# A helical minibinder against a PPOX class oxidoreductase

The surface covered in this study had two parts: a largely hydrophobic patch formed by strands and nearby helices, and a polar rim carrying glutamines and basic residues. It belonged to a TIGR03667 family PPOX class F420-dependent oxidoreductase from the Terrabacteria group.

Target sequence: MFTIDANTDFGARVLRRLRDEQVLWLTVVDRKNAPRSMPVWFLWDGETILIYSQPNQLKIRSIEANPNVDLHFNSDPGGGDVVVLLGQARVAPDAPPAVDNAPFVEKYHEPIAGLGMTPQSFSDSYSTPILVTPTRLWGF

Starting binder, 94 residues: QNAYEEFEKVMEFLDDNNIDIQEFQRFFSSIDPDDEEFKEKIKEFLRENYGVDDEEELEELAEILKEYHDELEEMFDSPPFILRYLRKLRRRRQ

Modelled complex:
């Protein structure tokens, strides 16, 4: 069973970054076995990471064929403060739409307005939830 | 990077022709990237919905979208990437 140990300095830092930071890098493996990385918004709920995507994207077909993903934050400029999560991704039609996910809206309402969108119009566009279950954590 | 330069060209085209980014995004991601008619579907969308009539410009844009399809799709789908780009534009216009 995967857990993040809040009683260590590293685990506490990871949990703080998952709570407070807005951007992770998501890496998927496409059907040609090539890695593809992009910045995503995300919500950590204490067990899983939720990402909202537009429908019918290559990343969705990639995850359906190969659920192995990497999620990581930027390091500091010298290559420190490293947090890498490996996990399994799935399309999660059982997750609430973004507009109905109050913690997500609270975290991202200002950046959503920066896109020129409302929570409703964001939710209508980014209508495919992806759920990542972490399996390994490493960093320093 | 090369793909980011192509993204900028696409965004400039959309802005120059008053094309709504989200409408274009939905249309672009709705076309099968392996469709033999991919480029013609792009051109017809732009002609019919936005009145773009410069055939050389349409061909250039359609070729960019075909060649860099996967990279552009990912950039359009990335909220933090789009937000950074829009903020950069707002600073230049102020």
């Amino acid at each position: 069973m995967f857990t993040i140990d809040a009683n260590t300095d590293f685990g506490a830092r990871v949990l703080r970054r998952l709570r407070d930071e807005q951007v992770l890098w998501l890496t998927v493996v496409d059907r040609k076995n090539a890695p593809r990385s992009m910045p995503v918004w995300f919500l950590w709920d204490g067990e899983t990471i939720l990402i909202y995507s537009q429908p019918n994207q290559l990343k969705i077909r990639s995850i359906e064929a190969n659920p192995n993903v990497d999620l990581h934050f930027n390091s500091d400029p010298g290559g420190g403060d490293v947090v890498v999560l490996l996990g399994q991704a799935r399309v999660a039609p059982d997750a609430p739409p973004a507009v109905d996910n109050a913690p997500f809206v609270e975290k991202y309402h200002e950046p959503i307005a920066g896109l020129g969108m409302t929570p409703q119009s964001f939710s209508d566009s980014y209508s495919t939830p992806i759920l990542v279950t972490p399996t390994r954590l490493w960093g320093f | 990077q090369n793909a980011y330069e192509e993204f900028e060209k696409v965004m400039e085209f959309l802005d120059d022709n008053n094309i709504d980014i989200q409408e274009f995004q939905r249309f672009f991601s709705s076309i099968d990237p392996d469709d033999e008619e991919f480029k013609e579907k792009i051109k017809e969308f732009l002609r019919e919905n936005y009145g773009v009539d410069d055939e050389e410009e349409l061909e250039e844009l359609a070729e960019i979208l075909k060649e860099y399809h996967d990279e552009l799709e990912e950039m359009f789908d990335s909220p933090p990437f789009i937000l950074r780009y829009l903020r950069k534009l707002r600073r230049r216009r102020q």

All structures were computed, and each verdict on binding came from scoring a predicted interface rather than from measurement.

The binder's helix 5 lay across the hydrophobic patch, while helices 2 and 4 met the rim. Each step mutated the best binder so far, called the reference. Below, the residues contacted are always the target's.

## Step 1: Q25N

Gln25, in binder helix 2, rested against Gln54. With asparagine there, the design scored above the start and became the reference. Asn25 hydrogen-bonded to Gln54 and Gln57, suggesting that the shorter side chain placed its amide better for these polar partners.

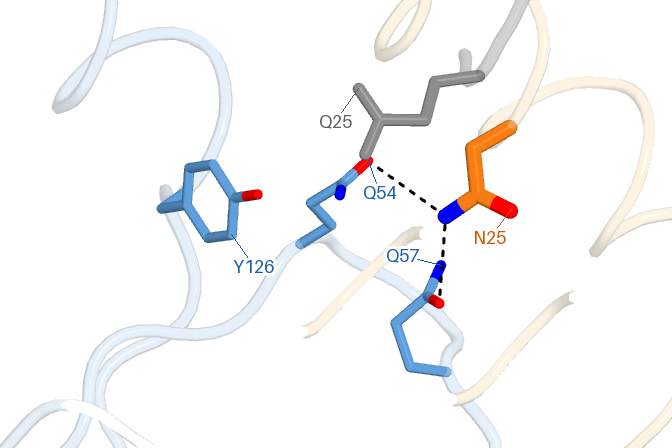
Q25N with target Gln54, Gln57 and Tyr126, showing the old side chain in gray, the new in orange and target residues in blue. Each close-up shows one of several predicted models, with close polar atoms joined by dashes; a bond that most other predictions lack is treated as absent in the text.

## Step 2: R26V

The neighboring Arg26 only grazed Ser125. Valine scored about level with the reference and was not kept. It made no lasting contact, and a backbone hydrogen bond from binder Phe76 to Gln54 disappeared. The arginine had apparently contributed little.

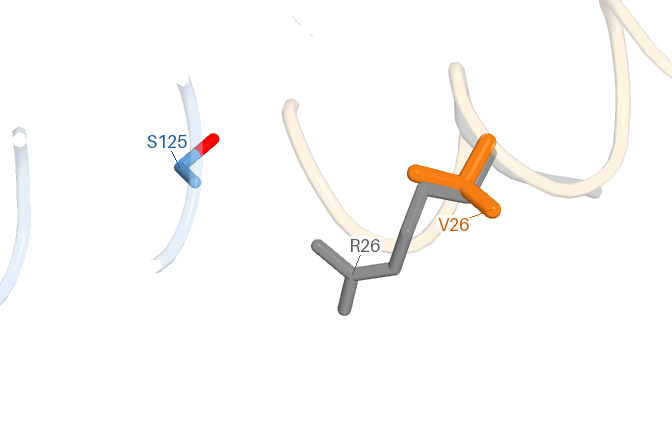
R26V beside target Ser125.

## Step 3: L61V

The binder's Leu61, in helix 4, had no persistent contact with the target. Shortening it to valine left the score essentially unchanged, and the reference stood. Valine was likewise out of contact.

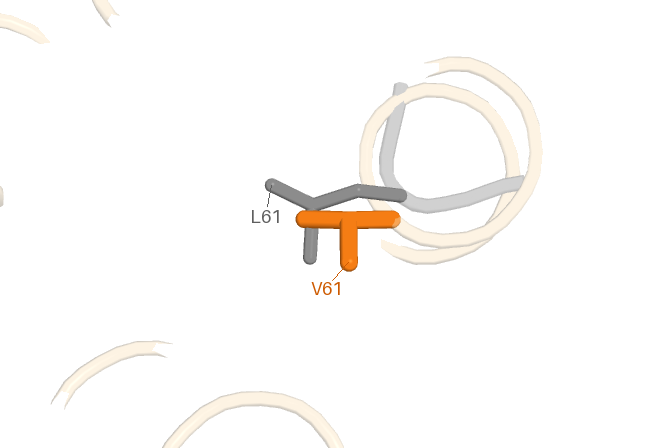
L61V, with no target residue near enough to draw.

## Step 4: R26H

Histidine next replaced Arg26 and its glancing contact with Ser125. The variant scored on a par with the reference and was set aside. Like valine, histidine found no stable partner, consistent with a tolerant position at the interface's edge.

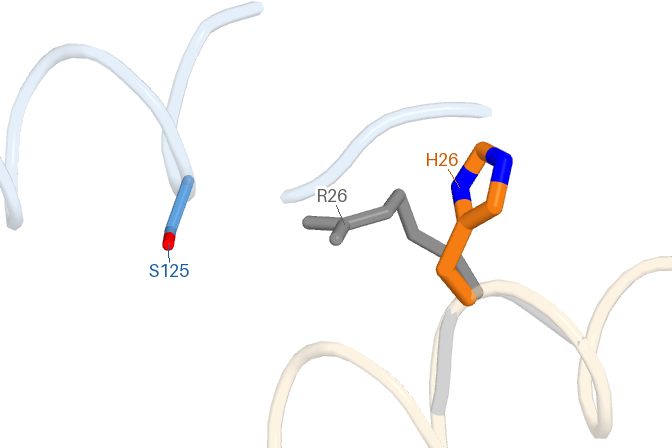
R26H beside target Ser125.

## Step 5: A3I

Ala3, in binder helix 1, did not engage the target. The isoleucine variant scored above the reference and replaced it. Ile3 made no steady contact either, so the interface did not explain the gain.

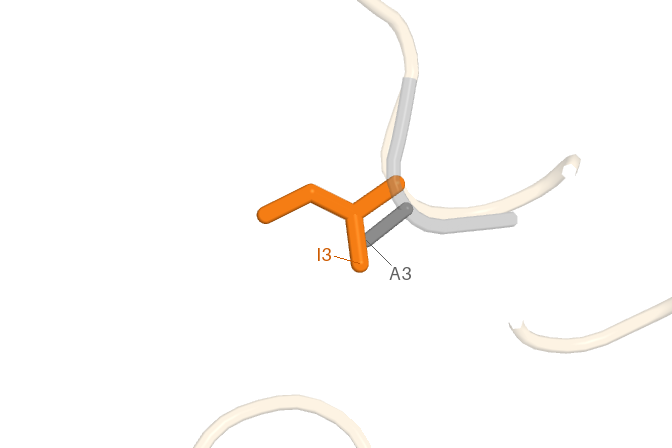
A3I, with no target residue within drawing range.

## Step 6: E71F

Glu71, in binder helix 4, formed a salt bridge with Arg36. Phenylalanine scored below the reference and was dropped. The ring lay against Arg36 but could not pair with its charge, and a second salt bridge, from binder Asp34 to Arg31, also went. This basic area seemed to prefer a carboxylate.

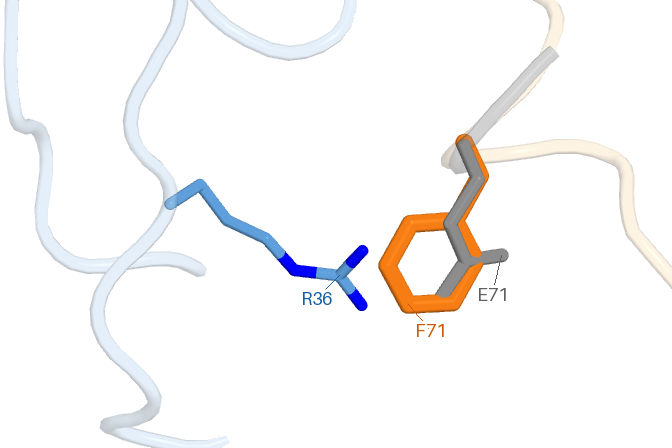
E71F with target Arg36.

## Step 7: Q22E, P79F, P80V and R90S

In binder helix 2, Gln22 touched Met117 and Ser125. In helix 5, Pro79 nestled against Trp41, Phe122 and Tyr126, Pro80 against Val23, Pro39, Val40 and Trp41, and Arg90 hydrogen-bonded to the Gly114 backbone.

The combined mutations scored far below the reference and were discarded. The binder could not be placed reliably on the target. Losing two compact, rigid rings from the hydrophobic patch was a plausible cause, although no mutation was tested alone.

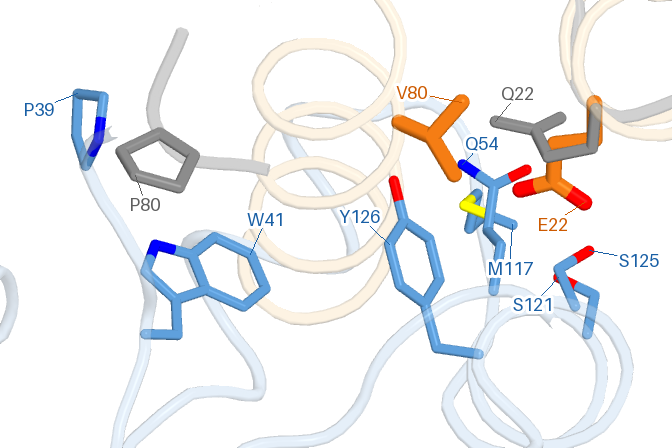
P80V and Q22E, laid onto the earlier design's pose, with target residues including Pro39, Trp41, Met117 and Ser125.

## Step 8: F81I

Phe81 followed the binder's two prolines but had no regular contact of its own. Isoleucine lifted the score above the reference and was carried forward. Ile81 settled against Pro39, so the smaller, branched side chain probably extended the hydrophobic fit. The gain came despite lost contacts from binder Gln22 to Met117 and binder Asp34 to Arg31.

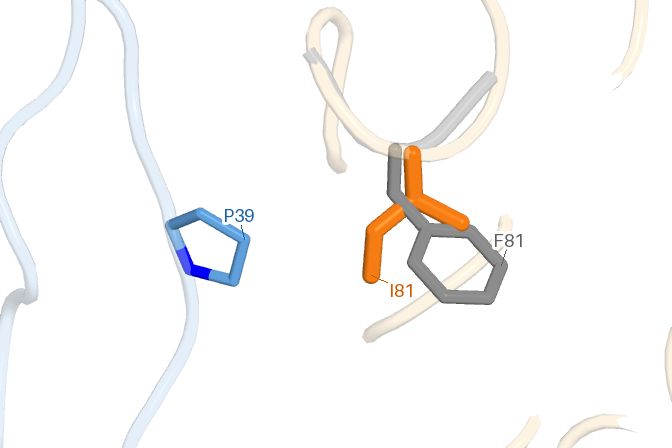
F81I with target Pro39.

## Step 9: D77L

Asp77, in binder helix 4, hydrogen-bonded to Ser53 and the Gln54 backbone, lay against Gln54 and Gln57, and formed a salt bridge with Lys59. Leucine scored far below the reference and was rejected.

Leu77 still touched both glutamines but could supply neither hydrogen bonds nor charge, and binder Asn25 lost its bonds to them too. New contacts from binder Glu74 to Leu58 and Lys59 did not compensate. A side chain of similar size was apparently not enough in this polar niche.

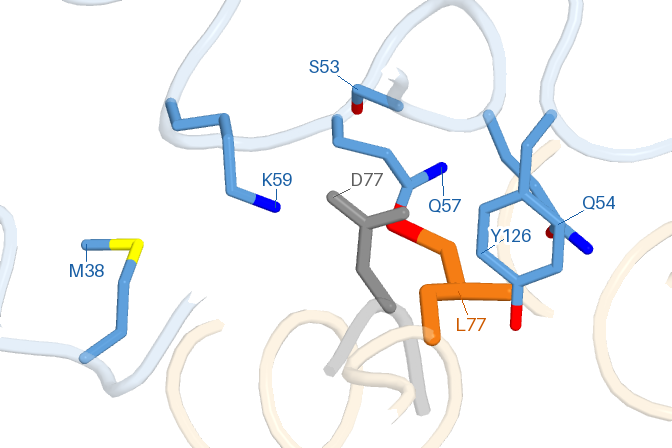
D77L among target residues including Ser53, Gln54, Gln57 and Lys59.

## Step 10: S30D, F76G, D77E and P79R

On the binder, Ser30 brushed Asn56, the Phe76 backbone bonded to Gln54, Asp77 held its polar network, and Pro79 met three aromatic rings. This variant fell far below the reference and was abandoned, with no trustworthy binding geometry emerging. Arginine may have suited the aromatic site poorly, glutamate may have been too long, or glycine may have loosened helix 4; the causes could not be separated.

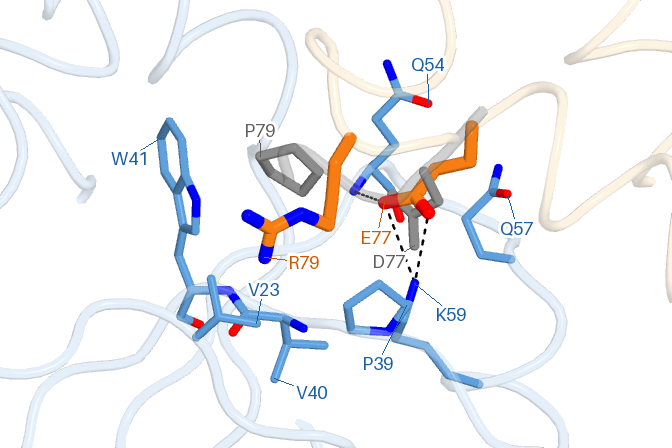
D77E and P79R with target residues including Trp41, Gln54, Gln57 and Lys59.

## Step 11: Q22A, E36P, D53T and E73S

The binder's Gln22 leaned on Ser125, while its loop residues Glu36 and Asp53 had no lasting contacts. Glu73, in helix 4, touched Gln57 and Leu58, bonded to the Leu58 backbone and paired with Arg61. Together the mutations scored above the reference, and all four were adopted.

Ser73 hydrogen-bonded to Gln57, Ala22 skimmed Gln54 and Ser125, and the loop positions stayed out of contact. Binder Asp70 switched from Arg36 to Arg61, binder Glu74 left Arg36 and bonded to the Leu58 backbone, and binder Ser29 met Asn56, while Asn25 lost its bond to Gln57. Neighbors thus seemed to inherit Glu73's roles, but no single mutation could be credited.

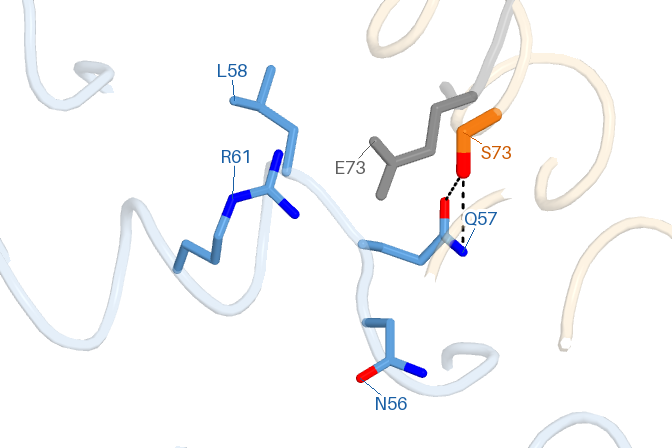
E73S with target Asn56, Gln57, Leu58 and Arg61.

## Step 12: R26V

Valine was tried again at Arg26, which now lightly touched Asn56, Asp124 and Ser125. The score was much the same, so arginine stayed. Val26 sat against Gln54 and Pro55, and binder Ser29 gained hydrogen bonds to Pro55 and Gln57, but binder Phe76 lost its bond to Gln54. Gains and losses may have cancelled.

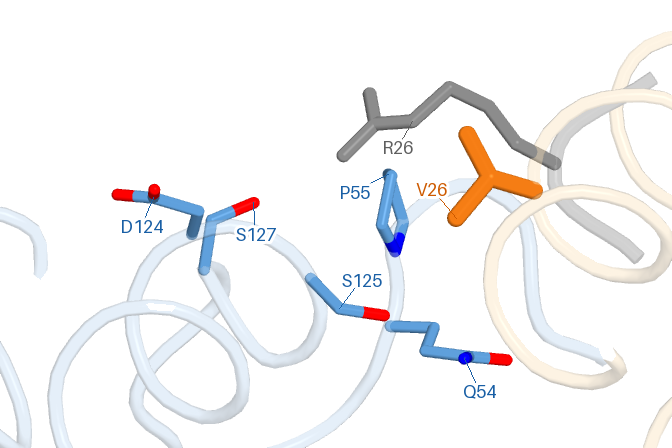
R26V with target residues including Gln54, Pro55, Asp124 and Ser125.

## Step 13: I82N

Ile82, in binder helix 5, rested on Leu115. Asparagine brought the score below the reference and was not retained. Asn82 only skimmed Leu115 and Tyr126, and although helix 2 gained hydrogen bonds, helix 4 lost contacts with Met38 and Gln54. An amide was probably a poor cover for the leucine's nonpolar surface.

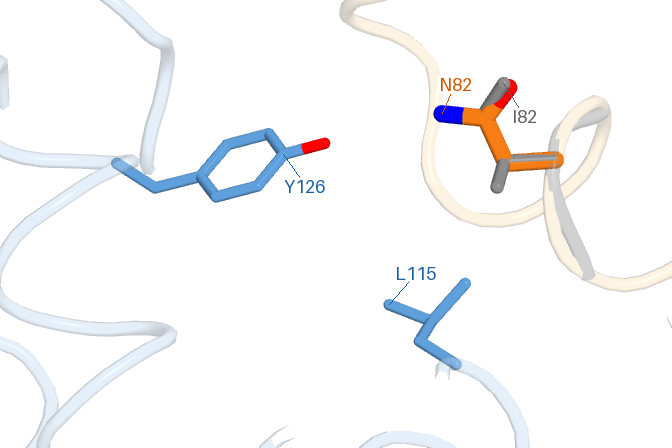
I82N with target Leu115 and Tyr126.

## Step 14: E74D

Glu74, in binder helix 4, lay along Met38, Leu58 and Lys59, hydrogen-bonded to the backbone of the latter two and formed a salt bridge with Lys59. Aspartate scored below the reference, which was kept.

Asp74 still touched Met38 but paired with Arg36 instead. Binder Asp70 lost its bridge to Arg61, while helix 2 gained bonds to Gln57. With charge conserved, the likely problem was reach: one methylene shorter, the side chain no longer engaged Leu58 and Lys59.

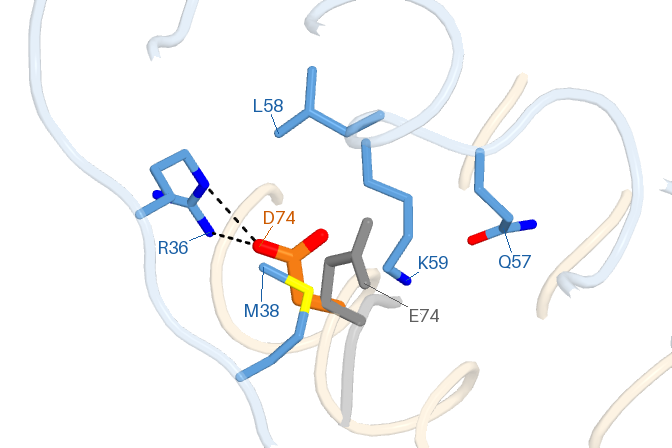
E74D with target Arg36, Met38, Gln57, Leu58 and Lys59.

## Step 15: N25Y, S73H, E74D and S78M

On the binder, Asn25 bonded to Gln54, Ser73 to Gln57 and the loop residue Ser78 to the Pro39 backbone, while Glu74 gripped Leu58 and Lys59. The set scored far below the reference and went no further.

Tyr25 and His73 still made hydrogen bonds to the glutamines, but Asp74 merely brushed Arg36 and Gln57, and Met78 touched Met38 in place of the backbone bond. Binder Asp70 lost Leu58 and Arg61. E74D, unfavorable alone, probably contributed, and the three larger side chains may have deepened the loss.

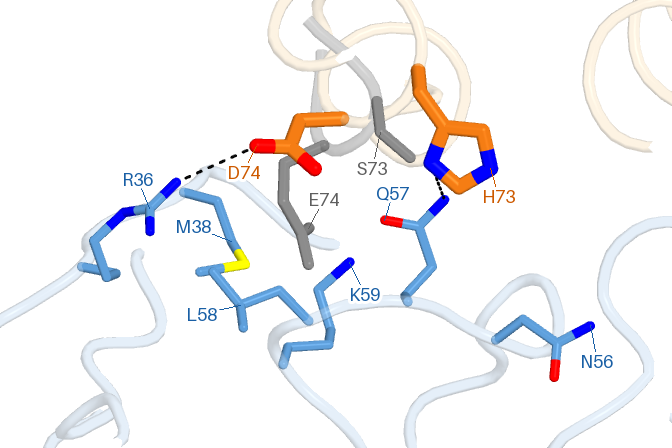
E74D and S73H with target residues including Arg36, Gln57, Leu58 and Lys59.

## Step 16: N25G

Glycine removed the Asn25 side chain that bonded to Gln54. The result scored far below the reference and was discarded. Gly25 hardly reached Gln54 or Gln57, and despite new contacts from binder Arg26 and Ser29, the Ser73 bond to Gln57 and the Asp70 bridge to Arg61 vanished. The amide may have helped align the rim, and glycine may also have weakened helix 2.

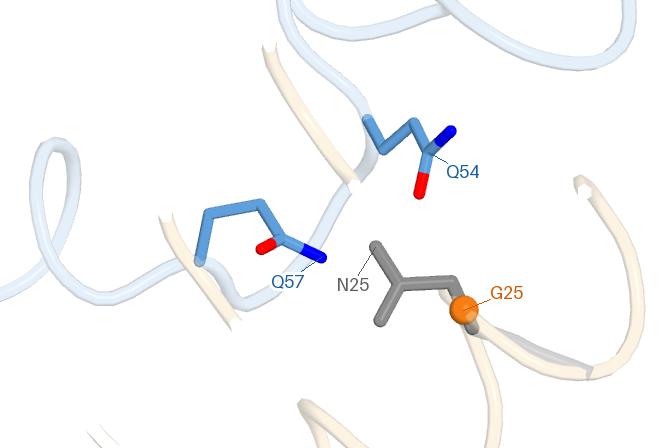
N25G with target Gln54 and Gln57.

## The resulting design

The best design was the step 11 reference, carrying A3I, Q22A, Q25N, E36P, D53T, E73S and F81I. It scored far above the start, with a confidently predicted interface.

Final binder: QNIYEEFEKVMEFLDDNNIDIAEFNRFFSSIDPDDPEFKEKIKEFLRENYGVTDEEELEELAEILKEYHDELSEMFDSPPIILRYLRKLRRRRQ

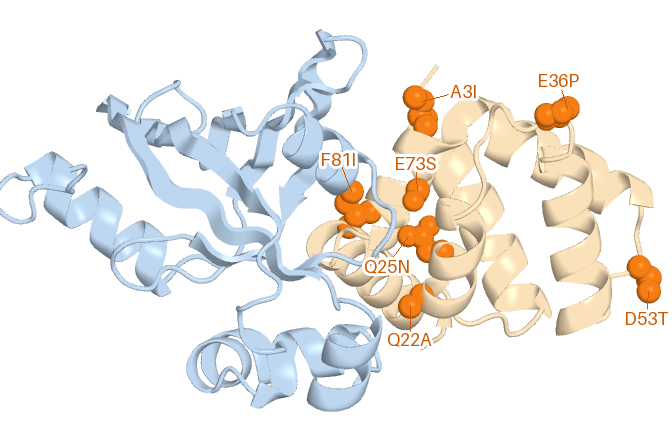
The final complex, with the target pale blue, the binder pale orange and side chains differing from the start as orange spheres.

## What the target wanted from a binder

On the hydrophobic patch, the predictions favored compact nonpolar side chains: binder Ile81 against Pro39 and Ile82 against Leu115. Binder Pro79 and Pro80 flanked Trp41, and both variants that disturbed this pair lost a reliable pose, though each carried other mutations. Binder Leu83 and Leu86 also covered Leu115 but were never varied.

On the rim, the predictions favored polar groups of matching length: binder Asn25 for Gln54, Asp77 for the Gln54 backbone and Lys59, Glu74 for Leu58 and Lys59, and Glu71 for Arg36. Binder Ser73 and Asp70 added links to Gln57 and Arg61, while positions 26 and 61 tolerated the substitutions tried.

The changes to avoid, by these predictions, were hydrophobic replacements for the carboxylates at binder positions 71 and 77, a shorter acid at 74, glycine at 25 and a polar amide at 82.